Reshaping a nanobody against a Capnocytophaga TonB-dependent receptor

The nanobody covers a largely helical surface of a TonB-dependent receptor from Capnocytophaga, where charged and polar side chains mingle with aromatic ones. All the structures and outcomes here are computed from models of the interface, and none has been measured.

Target sequence, possibly a single domain: MFVQCKDVNARERDACFYDFFSQYIKQSILKSPYKELEGEATLLFSVEKDGSVALVRCVASSLYIRKEVQRTMDQFPKLIPAQQWGKPVRYFYRCRIRLN

Starting nanobody: QVQLVESGGGLVQAGGSLRLSCAASGFTLSTYSTYWYRQAPGKEREWVAAIFAVDGSTRYADSVKGRFTISRDNAKNTVYLQMNSLKPEDTAVYYCNVIVFIGSGPPESYWGQGTQVTVSA

This is the structural model for those sequences.
Amino acid sequence: MFVQCKDVNARERDACFYDFFSQYIKQSILKSPYKELEGEATLLFSVEKDGSVALVRCVASSLYIRKEVQRTMDQFPKLIPAQQWGKPVRYFYRCRIRLN
Amino acid sequence: QVQLVESGGGLVQAGGSLRLSCAASGFTLSTYSTYWYRQAPGKEREWVAAIFAVDGSTRYADSVKGRFTISRDNAKNTVYLQMNSLKPEDTAVYYCNVIVFIGSGPPESYWGQGTQVTVSA
């Protein structure tokens, strides 16, 4: 969970997270040497109990987009893990990102 | 360079309406989500509403849902908060907020100066 999402209602936190995550990935890809990339990617990733982020699957329209997604996910900062009854749990997310 | 300026606050009687504006300069608002927060004297800042960048959808705190509407005018690079059926407990300084991030760098949070809303009984 990213910082701004702590402030929203509990029921809105998943939507807030998808919004932040999509923005983060898109802006990271656009800053790469291949910033004129067009296409899309669908990511399945996990946030672990310790907050670490792991890419599980990426289906992208090009090899370059897939590589940039992998690079971004490898350097992704720790997040606040999902909670269930006050305990951190591993949670899976699916995000579709469109470029240009 | 990045600047957010709130306006439209004022004194209004309970049951009345106000429209707040958050005008942005130095960046394109639609690229990032915009959040409204409020802070009453002696209380912690609380989230009020958001408009998401990813799909333009809106979210609201339970205390304002059904009474407040957030919207964005991309041509004017401005986000609005329409506040209807105002109550004395809505009295606060209202702030707009955007979190900006550049690639893998740390996110930067930008706030406006705030605009006062006072709702009399």
């Amino acid at each position: 969970m990213f910082v701004q999402c702590k402030d929203v209602n509990a029921r809105e936190r998943d939507a807030c997270f998808y919004d932040f995550f999509s923005q983060y990935i898109k802006q990271s890809i656009l800053k790469s040497p291949y910033k004129e990339l067009e296409g899309e990617a669908t990511l399945l990733f996990s946030v672990e109990k310790d907050g670490s982020v792991a890419l599980v699957r990426c289906v992208a329209s090009s090899l370059y987009i897939r590589k940039e997604v992998q690079r971004t996910m490898d350097q992704f900062p720790k997040l606040i893990p999902a909670q269930q009854w006050g305990k951190p749990v591993r949670y899976f997310y699916r995000c579709r990102i469109r470029l240009n | 360079q990045v600047q957010l300026v709130e306006s439209g606050g004022g004194l209004v009687q309970a049951g009345g309406s106000l429209r707040l504006s958050c005008a942005a300069s130095g960046f394109t608002l639609s690229t990032y989500s915009t959040y409204w927060y409020r802070q009453a004297p002696g209380k912690e800042r609380e989230w009020v509403a958001a408009i998401f960048a990813v799909d333009g959808s809106t979210r609201y705190a339970d205390s304002v849902k059904g009474r407040f509407t957030i919207s964005r005018d991309n041509a004017k690079n401005t986000v609005y908060l329409q506040m209807n059926s105002l109550k004395p407990e809505d009295t606060a300084v209202y702030y707009c907020n955007v979190i900006v991030f550049i690639g893998s760098g740390p996110p930067e949070s930008y706030w406006g100066q705030g605009t006062q809303v006072t709702v009399s009984a």

Numbering runs sequentially along each chain, without an antibody scheme. Target residues are labelled as such, and the rest are the nanobody's. Each mutant is built on, and compared with, the best design so far, called the working design.

What does I102→P do in CDR3?

Prediction: The mutant is more likely to bind, and becomes the working design. I102 only grazes target K31, whereas P102 makes a backbone hydrogen bond to it. Proline restricts the backbone and may hold the loop in a suitable shape.

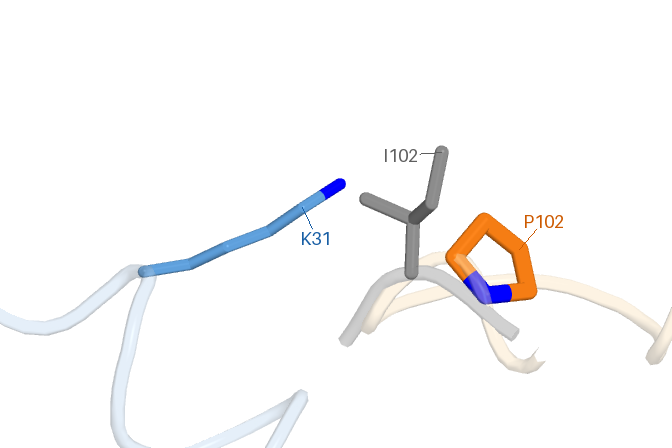
I102→P beside target K31, with the old side chain gray, the new one orange and target residues blue. In every panel, a dashed line is a polar contact in that particular model; a bond that most other predictions lack is treated as absent in the text.

How do Y32→Q and Y35→A fare together in CDR1?

Prediction: By the model, binding becomes far less likely. Y32 rests against target Q27 and Y35 against target F20, but Q32 merely brushes target Q23 and A35 has no lasting contact. Framework hydrogen bonds to target D7 and N9 also go. Losing two rings probably outweighs a new salt bridge from K65 to target E12.

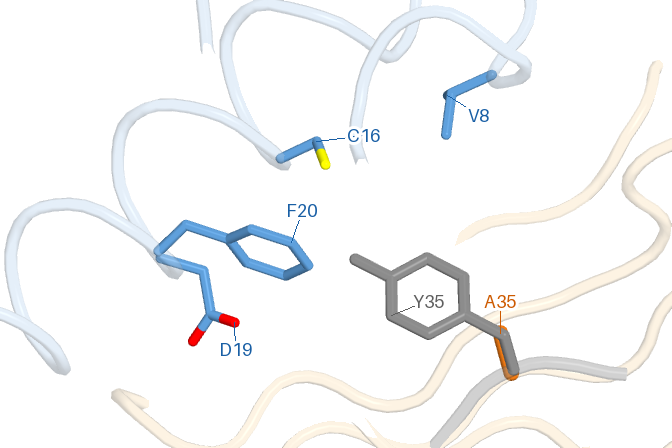
Y35→A with target V8, C16, D19 and F20.

What about F52→G in CDR2 with F101→Y in CDR3?

Prediction: This mutant is far less likely to bind, and the model cannot place it reliably. In the working design, F52 covers target A15, C16 and D19, while F101 lies against target F20, Q23, Y24 and Q27. Removing one ring or adding a hydroxyl to the other could be responsible.

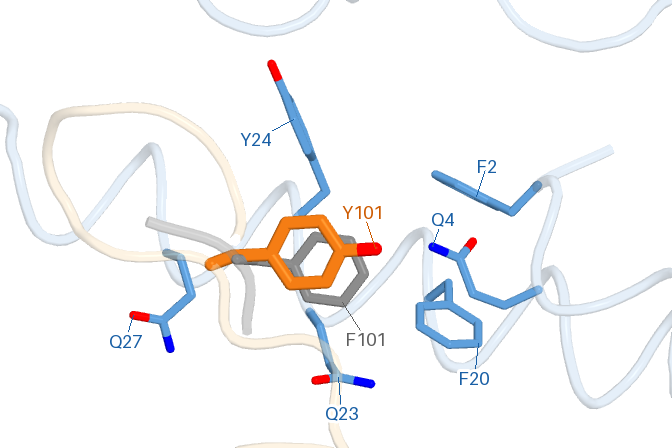
F101→Y, laid onto the earlier pose, with target F20, Q23, Y24 and Q27.

What happens with Y32→F in CDR1 and S104→V in CDR3?

Prediction: The modelled chance of binding rises, and both substitutions enter the working design. F32 keeps the packing on target Q27, so that contact needs no hydroxyl. Where S104 had no stable partner, V104 meets target K31, plausibly along the lysine's hydrocarbon stem. The pair comes out ahead even though P102 loses its hydrogen bond.

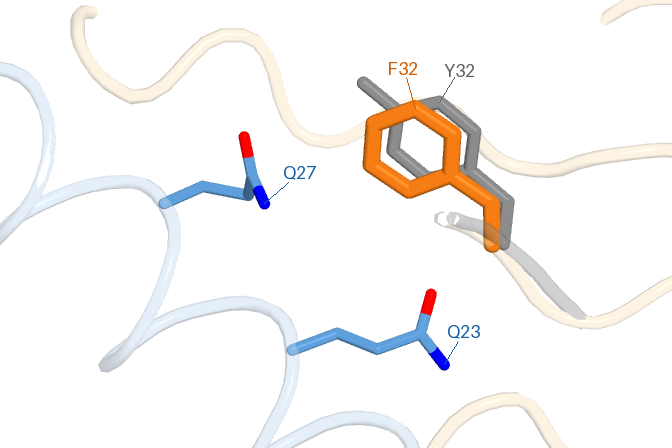
Y32→F near target Q23 and Q27.

How does CDR2 respond to F52→M with V54→G?

Prediction: Binding is much less likely, and no dependable pose emerges. Besides the F52 ring, the mutant gives up a valine that packs on target D19 and S22 and hydrogen-bonds to that aspartate through its backbone. Two more flexible residues may leave the loop poorly supported.

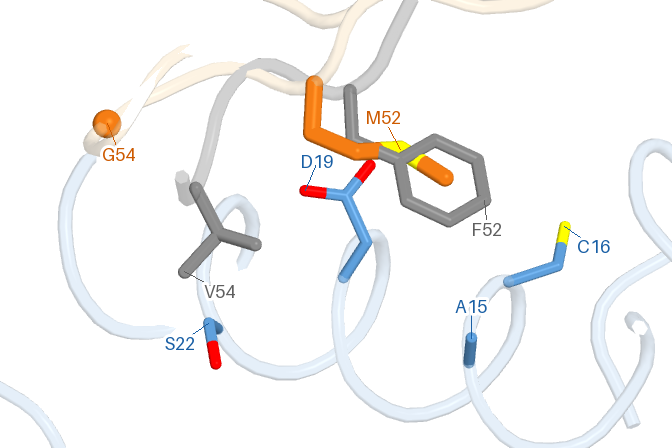
F52→M and V54→G with target A15, C16, D19 and S22.

What follows from Y35→V in CDR1 and A53→Y in CDR2?

Prediction: The model finds this mutant far less likely to bind, leaving its position on the target uncertain. Valine may be too short to reach target F20 as Y35 does. A53 sits against target Q23 with its backbone bonded to target D19, and a tyrosine could crowd that spot.

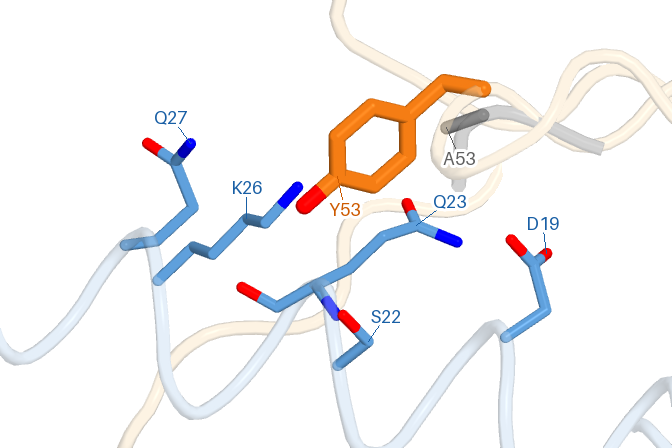
A53→Y, laid onto the earlier pose, with target D19, S22, Q23 and Q27.

What is the effect of A53→N in CDR2 with F101→W in CDR3?

Prediction: Binding becomes less likely. N53 keeps the backbone bond to target D19 but drops the packing on target Q23. W101 stays on target F20 and Y24 while trading target Q23 and Q27 for target F2, Q4 and P77. S33 also loses its hydrogen bonds to target Q23, so the new contacts may not repay the release of that glutamine.

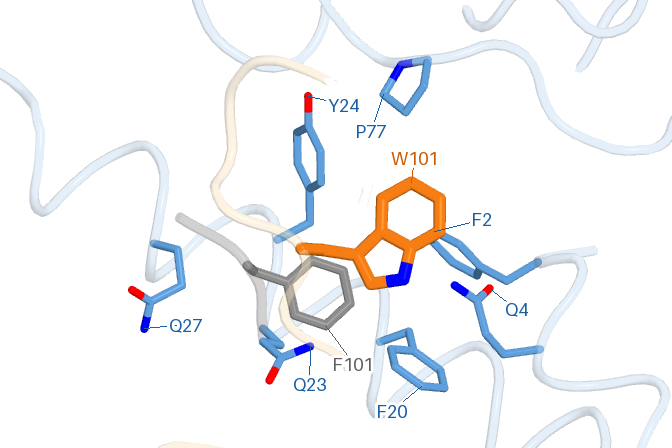
F101→W with target F2, Q4, F20, Q23, Y24, Q27 and P77.

What does F52→M do alone?

Prediction: By itself it makes the nanobody far less likely to bind, with no trustworthy placement. Methionine is hydrophobic too, so the patch formed by target A15, C16 and D19 seems to favor the flat, rigid shape of phenylalanine. This substitution could account for the earlier result with V54→G.

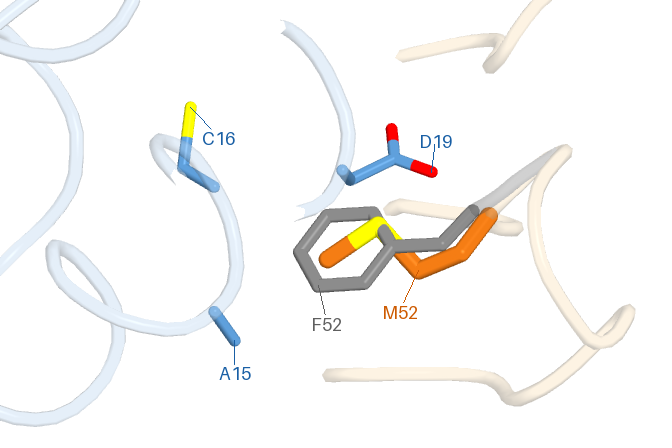
F52→M facing target A15, C16 and D19.

How about V54→F in CDR2 with G103→F in CDR3?

Prediction: The likelihood of binding falls sharply, and the model settles on no clear arrangement. V54 nestles against target D19 and S22, and G103 skims target Q27, S28 and K31. Either site may lack room for a ring.

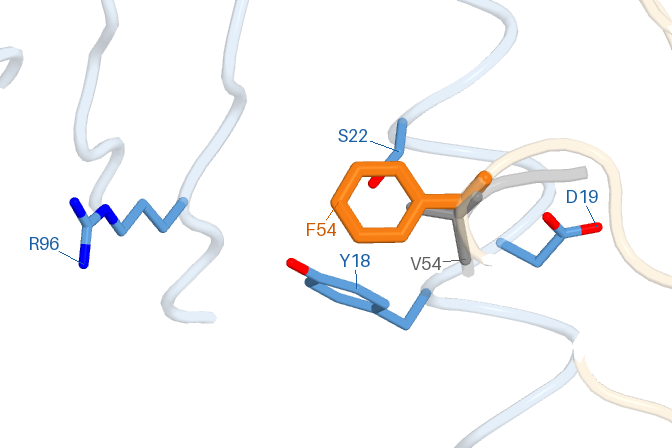
V54→F with target Y18, D19, S22 and R96.

What comes of F52→R?

Prediction: The mutant is less likely to bind. R52 packs on target D19 but leaves target A15 and C16, and forms no salt bridge despite its charge. Y35 and R45 gain contacts, while A53 loses its backbone bond to target D19 and Y37 and W47 release target D7. Arginine appears to be an incomplete substitute for the ring.

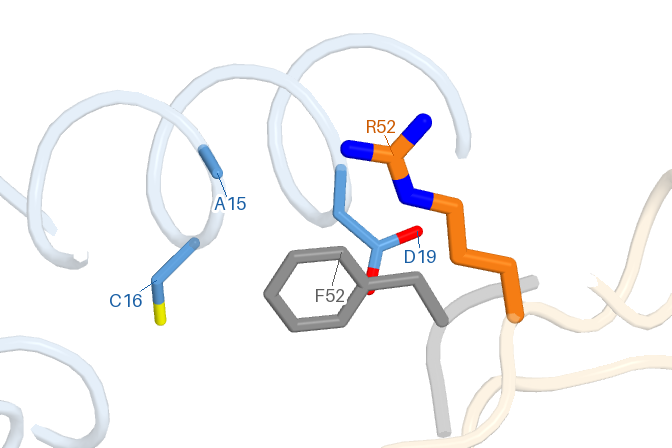
F52→R with target A15, C16 and D19.

How do F32→M and Y35→K play out in CDR1?

Prediction: Modelled binding is less likely. K35 forms a salt bridge with target D7 and a hydrogen bond to the backbone of target Q4, but abandons target F20. M32 gives up target Q27 for a faint touch on target Q23, and S33 loses its backbone bond there. The polar gains apparently fall short of replacing the aromatic packing.

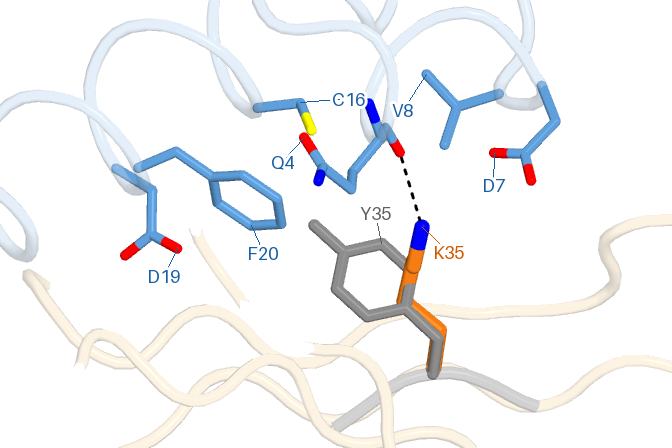
Y35→K with target Q4, D7, V8, C16, D19 and F20.

What does G103→A change in CDR3?

Prediction: One added methyl group leaves the mutant far less likely to bind. The contacts do not explain this: A103 packs on target K31, which glycine only skims, and F101 and P102 gain backbone bonds to that lysine. Perhaps the loop needs a backbone shape that glycine adopts most easily.

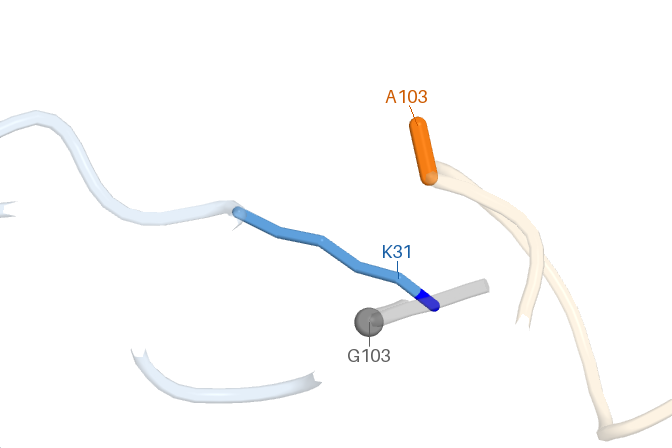
G103→A beside target K31, with the old binder laid onto the new pose.

What results from Y35→F in CDR1 with I99→G in CDR3?

Prediction: The model rates binding as much less likely. F35 extends its packing from target F20 to target V8 and C16, but G99 hardly reaches target Q4 and F20, which isoleucine packed against. F32 leaves target Q27, and Y37 loses its hydrogen bond to target D7. A gap or added flexibility at position 99 may be the cause, though neither substitution is tested alone.

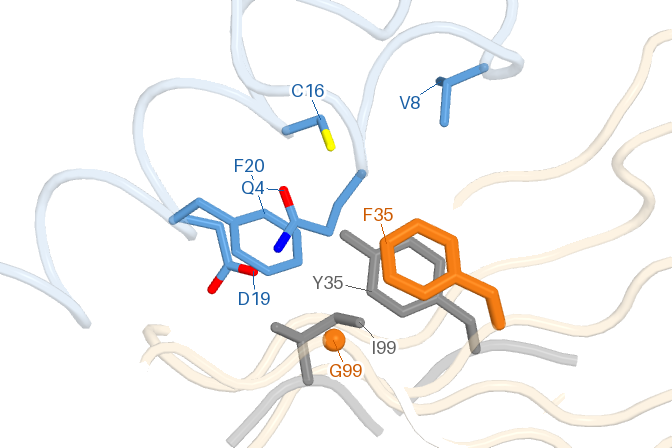
Y35→F and I99→G with target Q4, V8, C16 and F20.

What does V104→A do in CDR3?

Prediction: Binding is less likely. Valine packs on target K31, whereas alanine, like the original serine, finds no steady contact. This suggests that valine's extra reach contributed to the earlier gain alongside Y32→F.

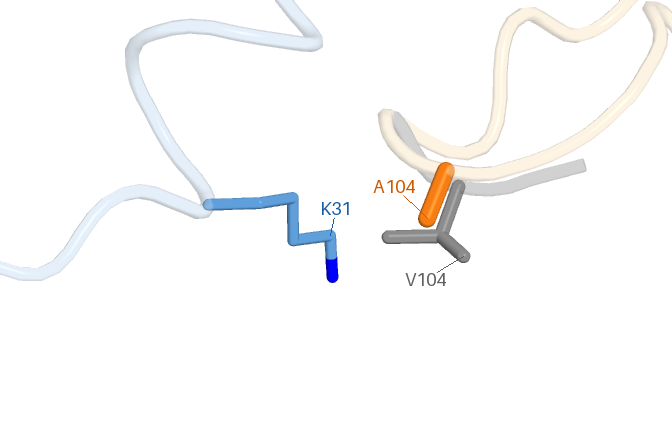
V104→A beside target K31.

What happens when F52→R is paired with V54→I?

Prediction: This mutant is far less likely to bind, and has no reliable pose. F52→R alone kept a pose and cost less, so isoleucine seems to add to the damage, at least beside arginine. Its extra carbon may disturb the fit valine has against target D19 and S22.

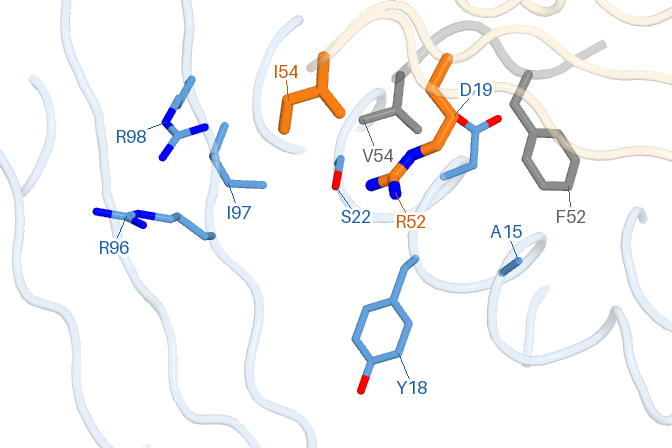
F52→R and V54→I with target A15, Y18, D19 and S22.

And Y35→W in CDR1 with I99→S in CDR3?

Prediction: By the model, the mutant is more likely to bind, and both substitutions are kept. W35 spreads beyond target F20 onto target Q4, V8 and C16. S99 exchanges isoleucine's packing for a hydrogen bond to target Q4, which Y37 and N97 now bond as well. P102 regains its bond to target K31, while W47 and D62 let go of target N9. The smaller serine may make room for the larger ring, but their contributions cannot be separated.

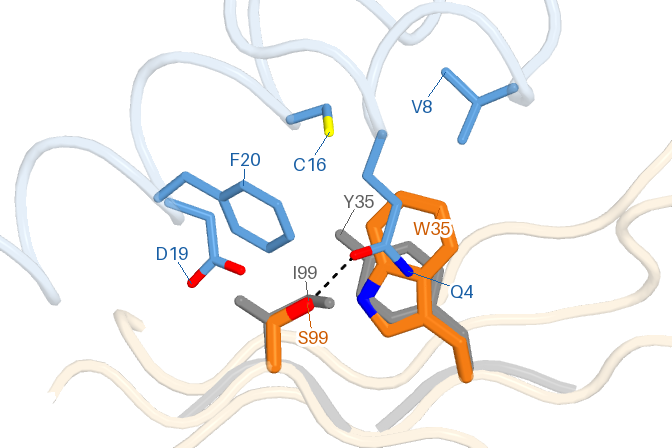
Y35→W and I99→S with target Q4, V8, C16 and F20.

This last mutant is the best overall, carrying Y32→F, Y35→W, I99→S, I102→P and S104→V. It is predicted to be far more likely to bind than the starting nanobody, and the model is confident in its interface.

Final nanobody: QVQLVESGGGLVQAGGSLRLSCAASGFTLSTFSTWWYRQAPGKEREWVAAIFAVDGSTRYADSVKGRFTISRDNAKNTVYLQMNSLKPEDTAVYYCNVSVFPGVGPPESYWGQGTQVTVSA

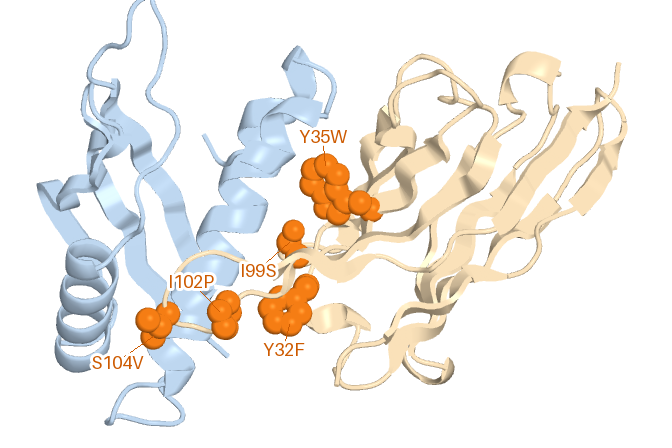
The final complex, with the target pale blue, the nanobody pale orange and the side chains that differ from the start as orange spheres.

For this target, the predictions favor aromatic side chains lying along the helical face: F52 on target A15, C16 and D19, F101 on target F20 through Q27, and F32 on target Q27. They also favor W35 over target V8, C16 and F20, paired with a small polar S99. Hydrogen bonds surround this core, from S33 to target D19 and Q23, from the backbones of A53 and V54 to target D19, and from Y37, N97 and S99 to target Q4. At the rim, R59 and D62 pair with the opposite charges of target E12 and R11.

Near target K31, the model prefers proline at nanobody position 102, glycine at 103 and valine at 104, although the valine's contact is not evident in the final complex. It disfavors replacing F52 or G103, and every mutant that enlarges A53 or V54, or removes the ring at 32 or 35, does worse, though always with a second substitution present. Extra contacts or a new salt bridge are not enough by themselves to make predicted binding more likely.